Substitutions in a minibinder against a bacterial SDR oxidoreductase

The target was a bacterial NAD(P)-dependent oxidoreductase of the SDR family. Its site comprised a strand and the surrounding helices and loops.

Target sequence: MSWSSRTDAIPHLLAAALDSPRKVADLVNISSVAGRFAAATTAGYNATKFGVTAFTESLRQEFARRHLRVSVIEPGRVDTELFDHHEGEAEGFTAMFGQIQYLKPEDIADAVGYIVQNPRYVAVNEIVIRPTEQA

Starting binder, 65 residues: QRERVDFEVFVERLAEGVHEAVIRLRSRHIAVAVRGVYRLGEEEARRRARRLGEIFKRRLEARLQ

The predicted pose of the binder on its target:
Amino acid sequence: MSWSSRTDAIPHLLAAALDSPRKVADLVNISSVAGRFAAATTAGYNATKFGVTAFTESLRQEFARRHLRVSVIEPGRVDTELFDHHEGEAEGFTAMFGQIQYLKPEDIADAVGYIVQNPRYVAVNEIVIRPTEQA
Amino acid sequence: QRERVDFEVFVERLAEGVHEAVIRLRSRHIAVAVRGVYRLGEEEARRRARRLGEIFKRRLEARLQ
């Protein structure tokens, strides 16, 4: 995972936080952890995910006083082919949880919308969002 | 004046038949990154990532009016 690709927008966003009408900017990371309970048996994957969380929190603290908000969204299972990482992943999920209504990509986009539309003084740091039936 | 959200898709080969797609959505105030891995050829991975980017663009632009 390239950390530089997660930060290359920061100079542009800091400029916007200073000189745009809103006086605040947002960097939002969407994790690839959709529906991962059934697939969360790998220690390496867990370590990578935890690293992203720590990295995001560090950036948040660093830039908060400069009005760059840094957030992460961690969805459960989403009905999108973008996250089809492993053959059989859907079968494992179904065996664990049965047939349930998945999140749609639109649900994730709406969560981003909520984060960025908050007033300048409000920072939503993390959203964990799952299908209701996904325990 | 409506705020426009544009996006780019970057696709990188990780292994035979496996690609990482990164969707970067940007406006003046917002940067969003979505990452995923596809077990598909490059062109199909790119097409699917572009479709996802269009969904995000449409929903975000609608909310940012």

The binder's third strand initially paired with target D26, V28 and I30, while its helix lay along the target helix spanning P105 to Q117. Target residues are labelled as such throughout, and all others belong to the binder. Every structure and effect reported here was predicted by computation, not measured.

1. V34P/A49M was predicted to bind on par with the starting design, which remained the incumbent. P34 kept its contact with target I30 but lost target F83, and M49 in the helix only grazed target L82. A33 lost its backbone hydrogen bond to target V28, consistent with proline's poor fit in a strand. New contacts from Y38 to target E81 and from R63 to target Q117 may have compensated.

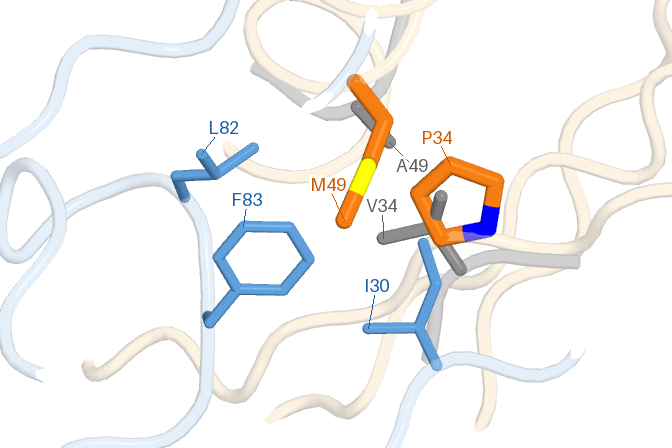
V34P/A49M near target I30, L82 and F83, with old side chains gray, new ones orange and target residues blue. Only one of the repeated predictions is pictured each time, with dashes for its possible hydrogen bonds; the description keeps to bonds found in a majority of the models.

2. With S27E/V32T/R39S/L60F, predicted affinity slipped, and the mutant was discarded. On the third strand, V32 had packed against target V28, I30 and V112, whereas the more polar threonine met target D26 and V116. E27 lost a marginal contact with target H12, and S39 bonded to target D84 instead of target H85. Leaving the hydrophobic cluster may have outweighed the wider packing of F60 on the target helix, although no substitution was tested alone.

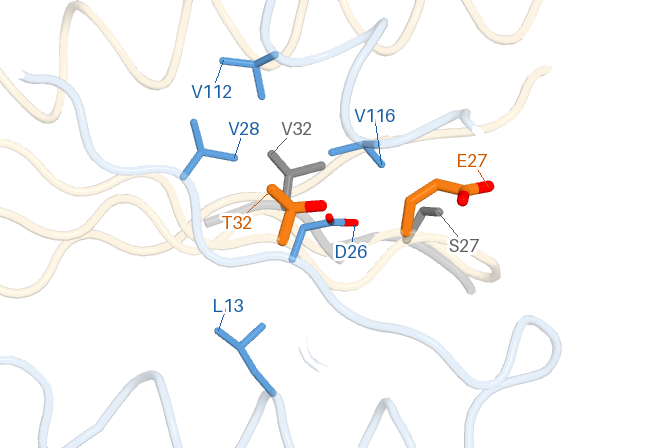
V32T and S27E near target D26, V28, V112 and V116, with the old binder superposed on the new pose.

3. R26P/R35F/R39E/I55V was predicted to be highly detrimental to binding and was rejected. P26 gave up a salt bridge to target D8 and packing on target A9, while E39 lost a hydrogen bond to the backbone of target H85. The pose shifted, with F35 against target W3, N29, V52 and F55, and V55 keeping the isoleucine's partners. The new aromatic packing apparently could not offset the lost arginine contacts or a proline in the second strand.

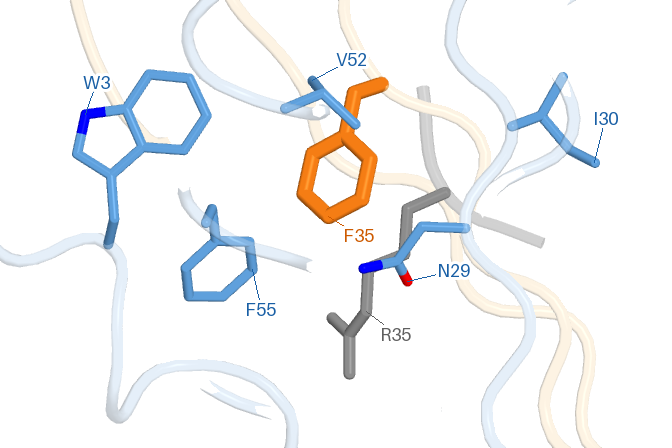
R35F among target W3, N29, V52 and F55, with the old binder superposed on the new pose.

4. The R59Y/R63K mutant was expected to bind much as the incumbent did and was not adopted. On the helix, Y59 replaced a salt bridge to target D110 with packing, and K63 stayed against target G113 but lost the hydrogen bonds to target Q117. A new salt bridge from R58 to target E106 may have balanced these losses.

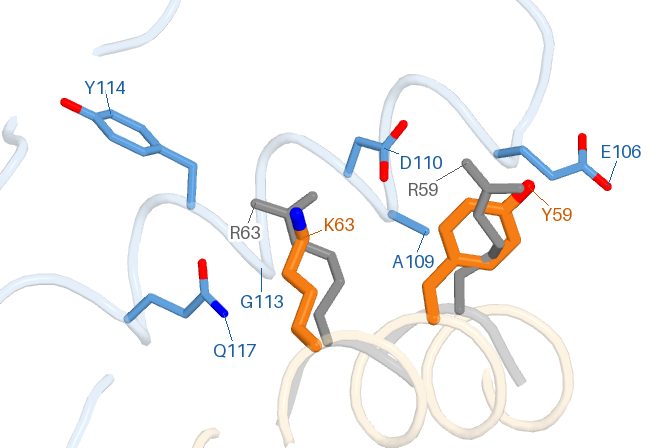
R59Y/R63K beside target E106, D110, G113 and Q117.

5. In predicted binding, R24K/L64A was inferior to the incumbent and was dropped. K24 retained the salt bridge to target D8 and added a hydrogen bond to the backbone of target S5. A64 lost only glancing contacts with target V116 and Q117, and Y38 lost its hydrogen bond to target L82. These modest changes did not clearly explain the decline.

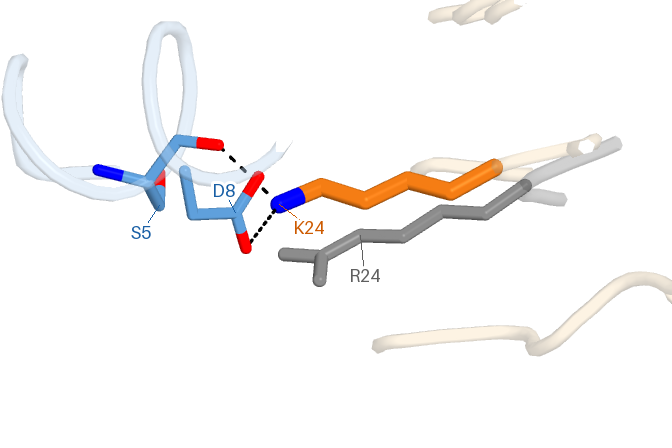
R24K beside target S5 and D8.

6. With H29N/A31G/Y38V/A49R, computed affinity was preserved, and the incumbent stayed. G31 lost packing on target L13 but kept its strand pairing, which needs no side chain. V38 gave up target L82, whose backbone now accepted a hydrogen bond from R49. In the shifted pose, N29 added hydrogen bonds to target S20 and V24, so polar gains plausibly offset lost packing.

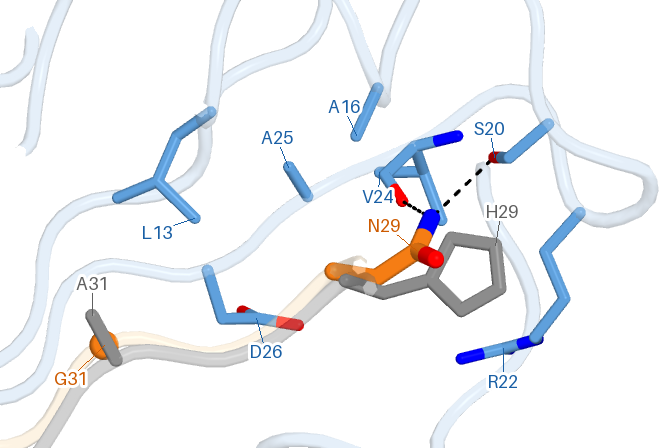
H29N/A31G near target L13, S20, V24 and D26.

7. R28L/A31N was modelled as detrimental to binding and was not kept. In the loop, L28 retained a backbone hydrogen bond to target H12 but lost the salt bridge and hydrogen bond to target D19, along with packing on target S20. N31 preserved strand pairing while placing an amide against nonpolar target A9, L13 and L27. Either the lost charge pair or this polarity mismatch could have been responsible.

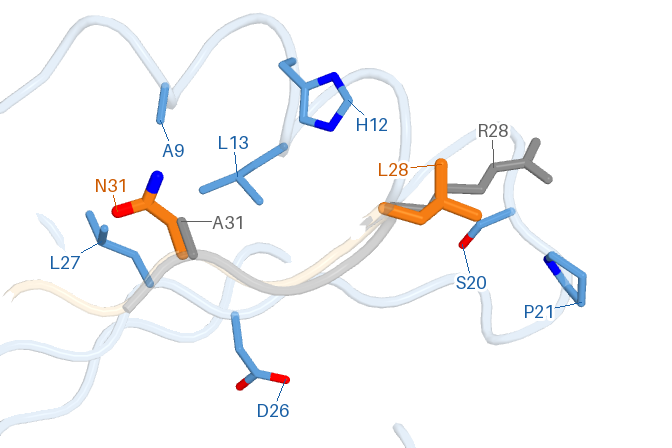
R28L/A31N near target A9, H12, L13, S20 and L27.

8. The V22S/H29G/A31V/R35E mutant was predicted to bind more tightly than the incumbent and replaced it. R35 had lain near the like charge of target R6, whereas E35 formed a salt bridge with it and a backbone hydrogen bond to target K49. V31, a branched residue suited to strands, packed on target L27 as well as target L13. S22 reached target M1, and G29 kept the backbone pairing with target D26. Charge complementarity and fuller packing were plausible causes, but neither was isolated.

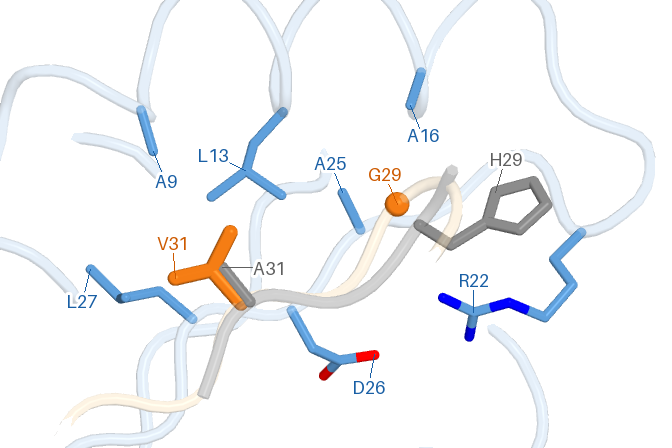
H29G/A31V near target L13, R22, D26 and L27.

9. G36I/R50E made the binder superior to the incumbent in predicted binding, and both substitutions were carried forward. G36 had only brushed target D84, whereas I36 packed on hydrophobic target I30 and F83. Position 50 had no steady contact before or after, making isoleucine the likelier, though unproven, cause. The pose shifted and the strand pairing slid by two residues: A33 now bonded to target D26 and V28, and E35 to target V28 and I30, without its salt bridge to target R6.

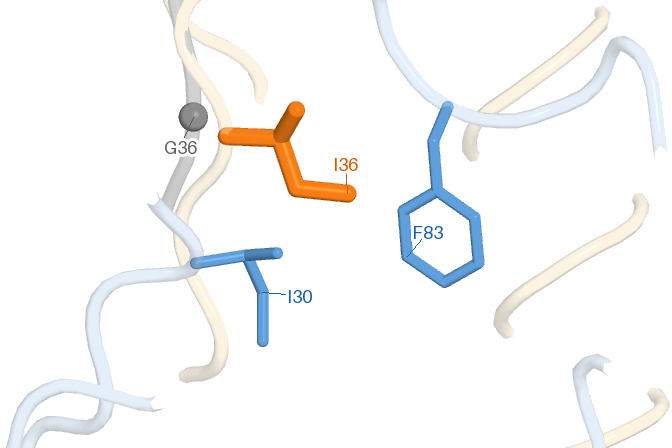
G36I beside target I30 and F83, with the old binder superposed on the new pose.

10. With E12R/R59N/L60R/R63H, predicted affinity held steady, and the incumbent was retained. N59 exchanged the salt bridge to target D110 for a hydrogen bond, H63 lost target G113 and Q117, and R60 took up packing on target G113. On the first strand, R12 bonded to target S4 instead of target T7, which E20 and E35 engaged. These polar contacts appeared replaceable.

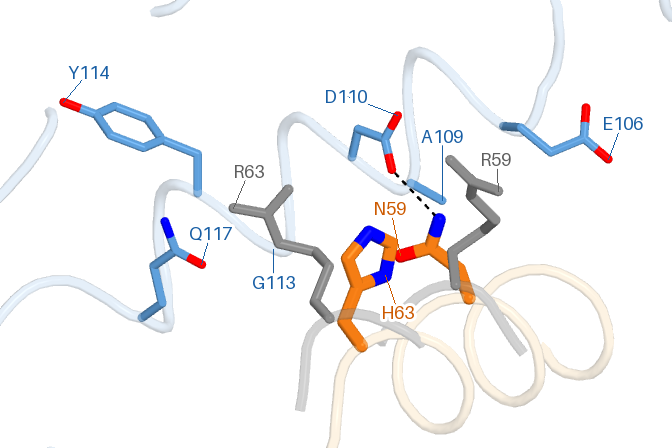
R59N/R63H beside target A109, D110, G113 and Q117.

11. F56W/R63M was computed to be neutral for binding and was not adopted. In the incumbent, F56 packed only on target A109. The larger tryptophan also reached target I30, F83, P105 and I108 and hydrogen-bonded to the backbone of target P105. However, M63 lost the side-chain hydrogen bond to target Q117, and the shifted pose shed packing on target M1, A9 and A16, possibly cancelling the gain.

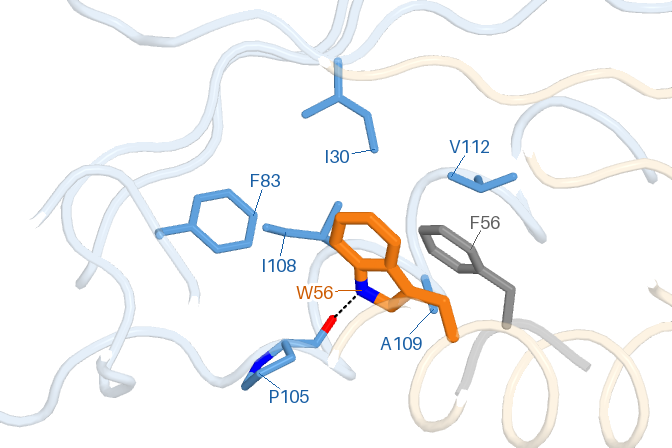
F56W among target I30, F83, P105, I108 and A109.

12. The V32A/R39Q mutant was expected to bind about as well as the incumbent, which stayed. A32 remained against target D26 but no longer reached target V116. Q39 kept a backbone hydrogen bond to target D84 and gained a hydrogen bond to target T48, while losing the salt bridge to target D84 and contacts with target Y45 and H85. Neither the valine's bulk nor the arginine's charge seemed essential in this pose.

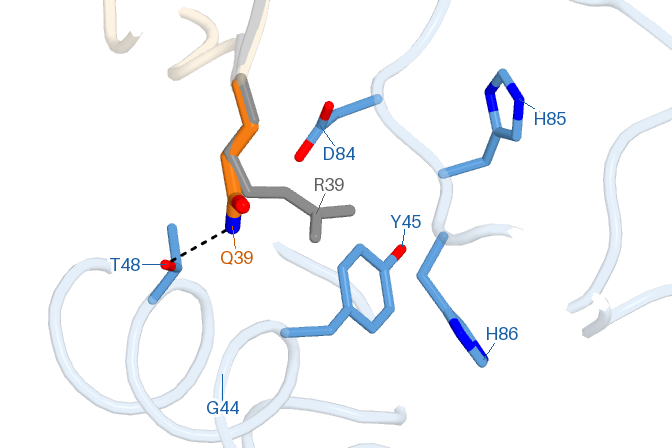
R39Q near target Y45, T48, D84 and H85.

13. In modelled binding, E8K/E12V/R24P/I36L was far inferior to the incumbent and was rejected. P24 lost target T7 and A9, and V12 traded a hydrogen bond to target T7 for packing on target S2 and R6. L36 kept target F83 but lost target I30 as the pose shifted, while position 8 remained out of contact. A second strand disrupted by proline and a poorer fit for leucine were both possible causes.

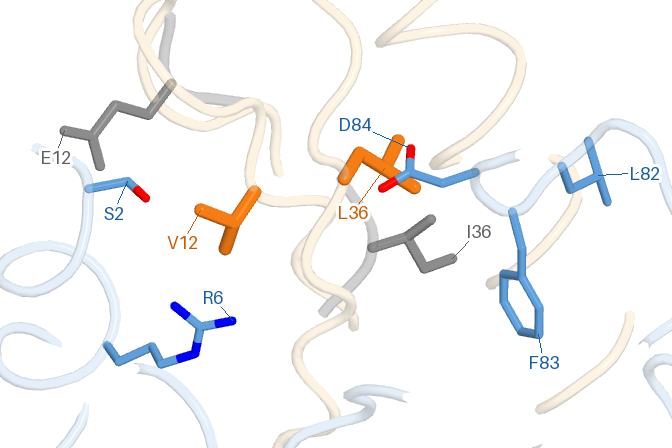
E12V/I36L near target S2, R6, F83 and D84, with the old binder superposed on the new pose.

14. With E12D/V31A/Y38F/R58E, predicted affinity was essentially unchanged, so the incumbent stood. D12 still hydrogen-bonded to target T7, and A31 kept its backbone bond to target D26 while losing target A16 and A25. F38, lacking the hydroxyl, lost target L82 but still packed on target F83 and D84. E58 forfeited the salt bridge to target E106. The retained strand pairing and ring packing may have sufficed.

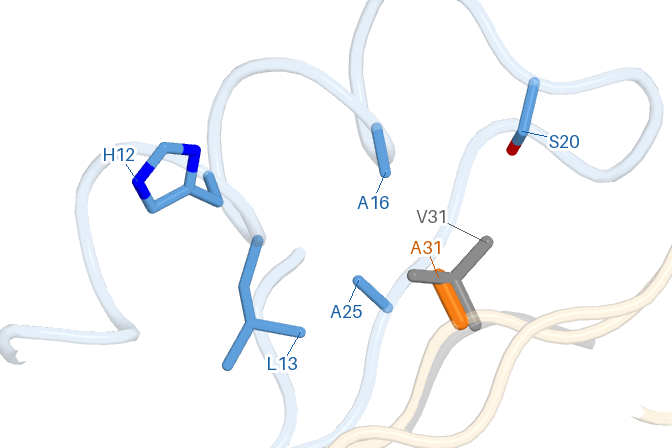
V31A near target L13, A16 and A25.

15. R26L/V34N/V37K/Y38K was predicted to be severely detrimental to binding and was discarded. K38 lost all of the tyrosine's contacts with target L82, F83 and D84, and K37 lost a backbone hydrogen bond to target K49. In the shifted pose, N34 left target V112 and set a polar amide against target I30 and F83, while L26 lost only a faint contact with target H12. Polar side chains probably suited this stretch of the third strand poorly.

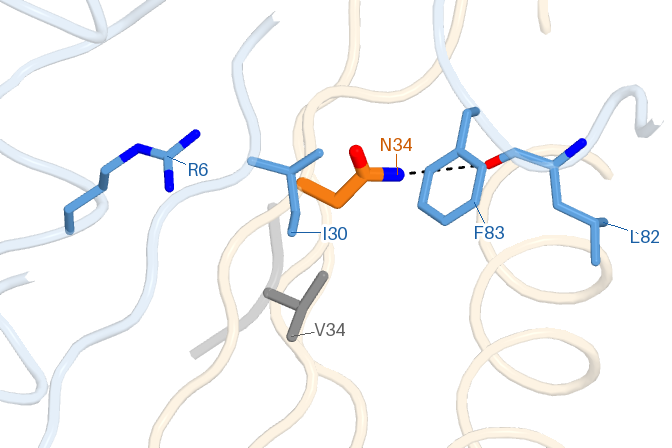
V34N near target I30, L82 and F83, with the old binder superposed on the new pose.

16. The R24H/V32K/A33F/R48Y mutant was expected to bind far less tightly than the incumbent and was rejected. H24 lost target T7 and A9, and K32 lost target D26, whereas Y48 remained against target E81 and L82. F33 still touched target L13 but lost its backbone bonds to target D26 and V28. The pose shifted, also separating V31 from target D26 and I36 from target F83. The bulky ring may have pried the strands apart, although its effect was not isolated.

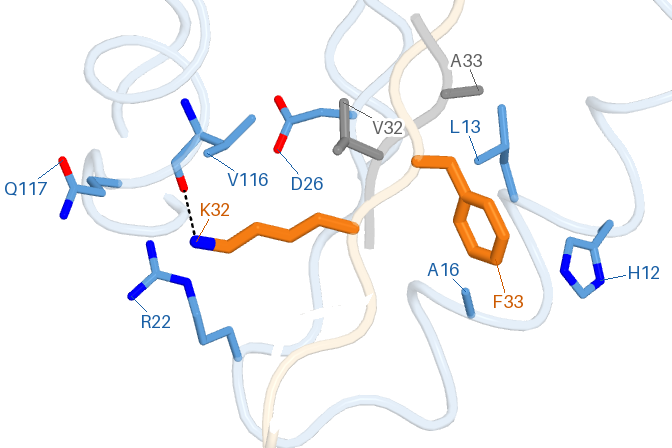
V32K/A33F near target L13, D26 and V116, with the old binder superposed on the new pose.

The best design was mutant 9, which carried V22S/H29G/A31V/R35E/G36I/R50E. It was predicted to bind far better than the starting design, with a confidently modelled interface.

Final sequence: QRERVDFEVFVERLAEGVHEASIRLRSRGIVVAVEIVYRLGEEEARRRAERLGEIFKRRLEARLQ

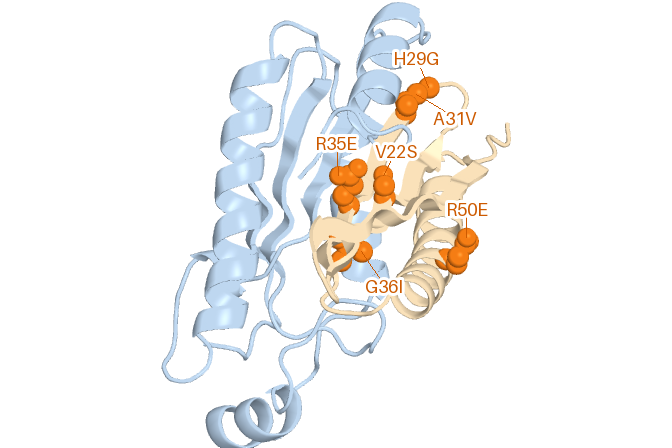
The final complex, with the target pale blue, the binder pale orange and side chains that differ from the start as orange spheres.

The predictions favored a third strand paired through binder positions 31, 33 and 35 with target D26, V28 and I30. The preferred side chains were a small nonpolar one at 31, alanine at 33, valine at 34, glutamate at 35, and isoleucine at 36 against target I30 and F83. Either tyrosine or phenylalanine at 38 covered the target loop around F83. Arginine at 24 appeared worth keeping, since every mutant replacing it fared worse, though always alongside other substitutions. The helix supplied nonpolar packing through L52, I55 and F56, while its arginines at 58, 59 and 63 tolerated replacement.

The predictions disfavored mutants with proline in the second strand, a bulky ring at 33, polar side chains at 31, 32 or 34, or lysines at 37 and 38. Because substitutions always came in groups, these preferences remained inferences.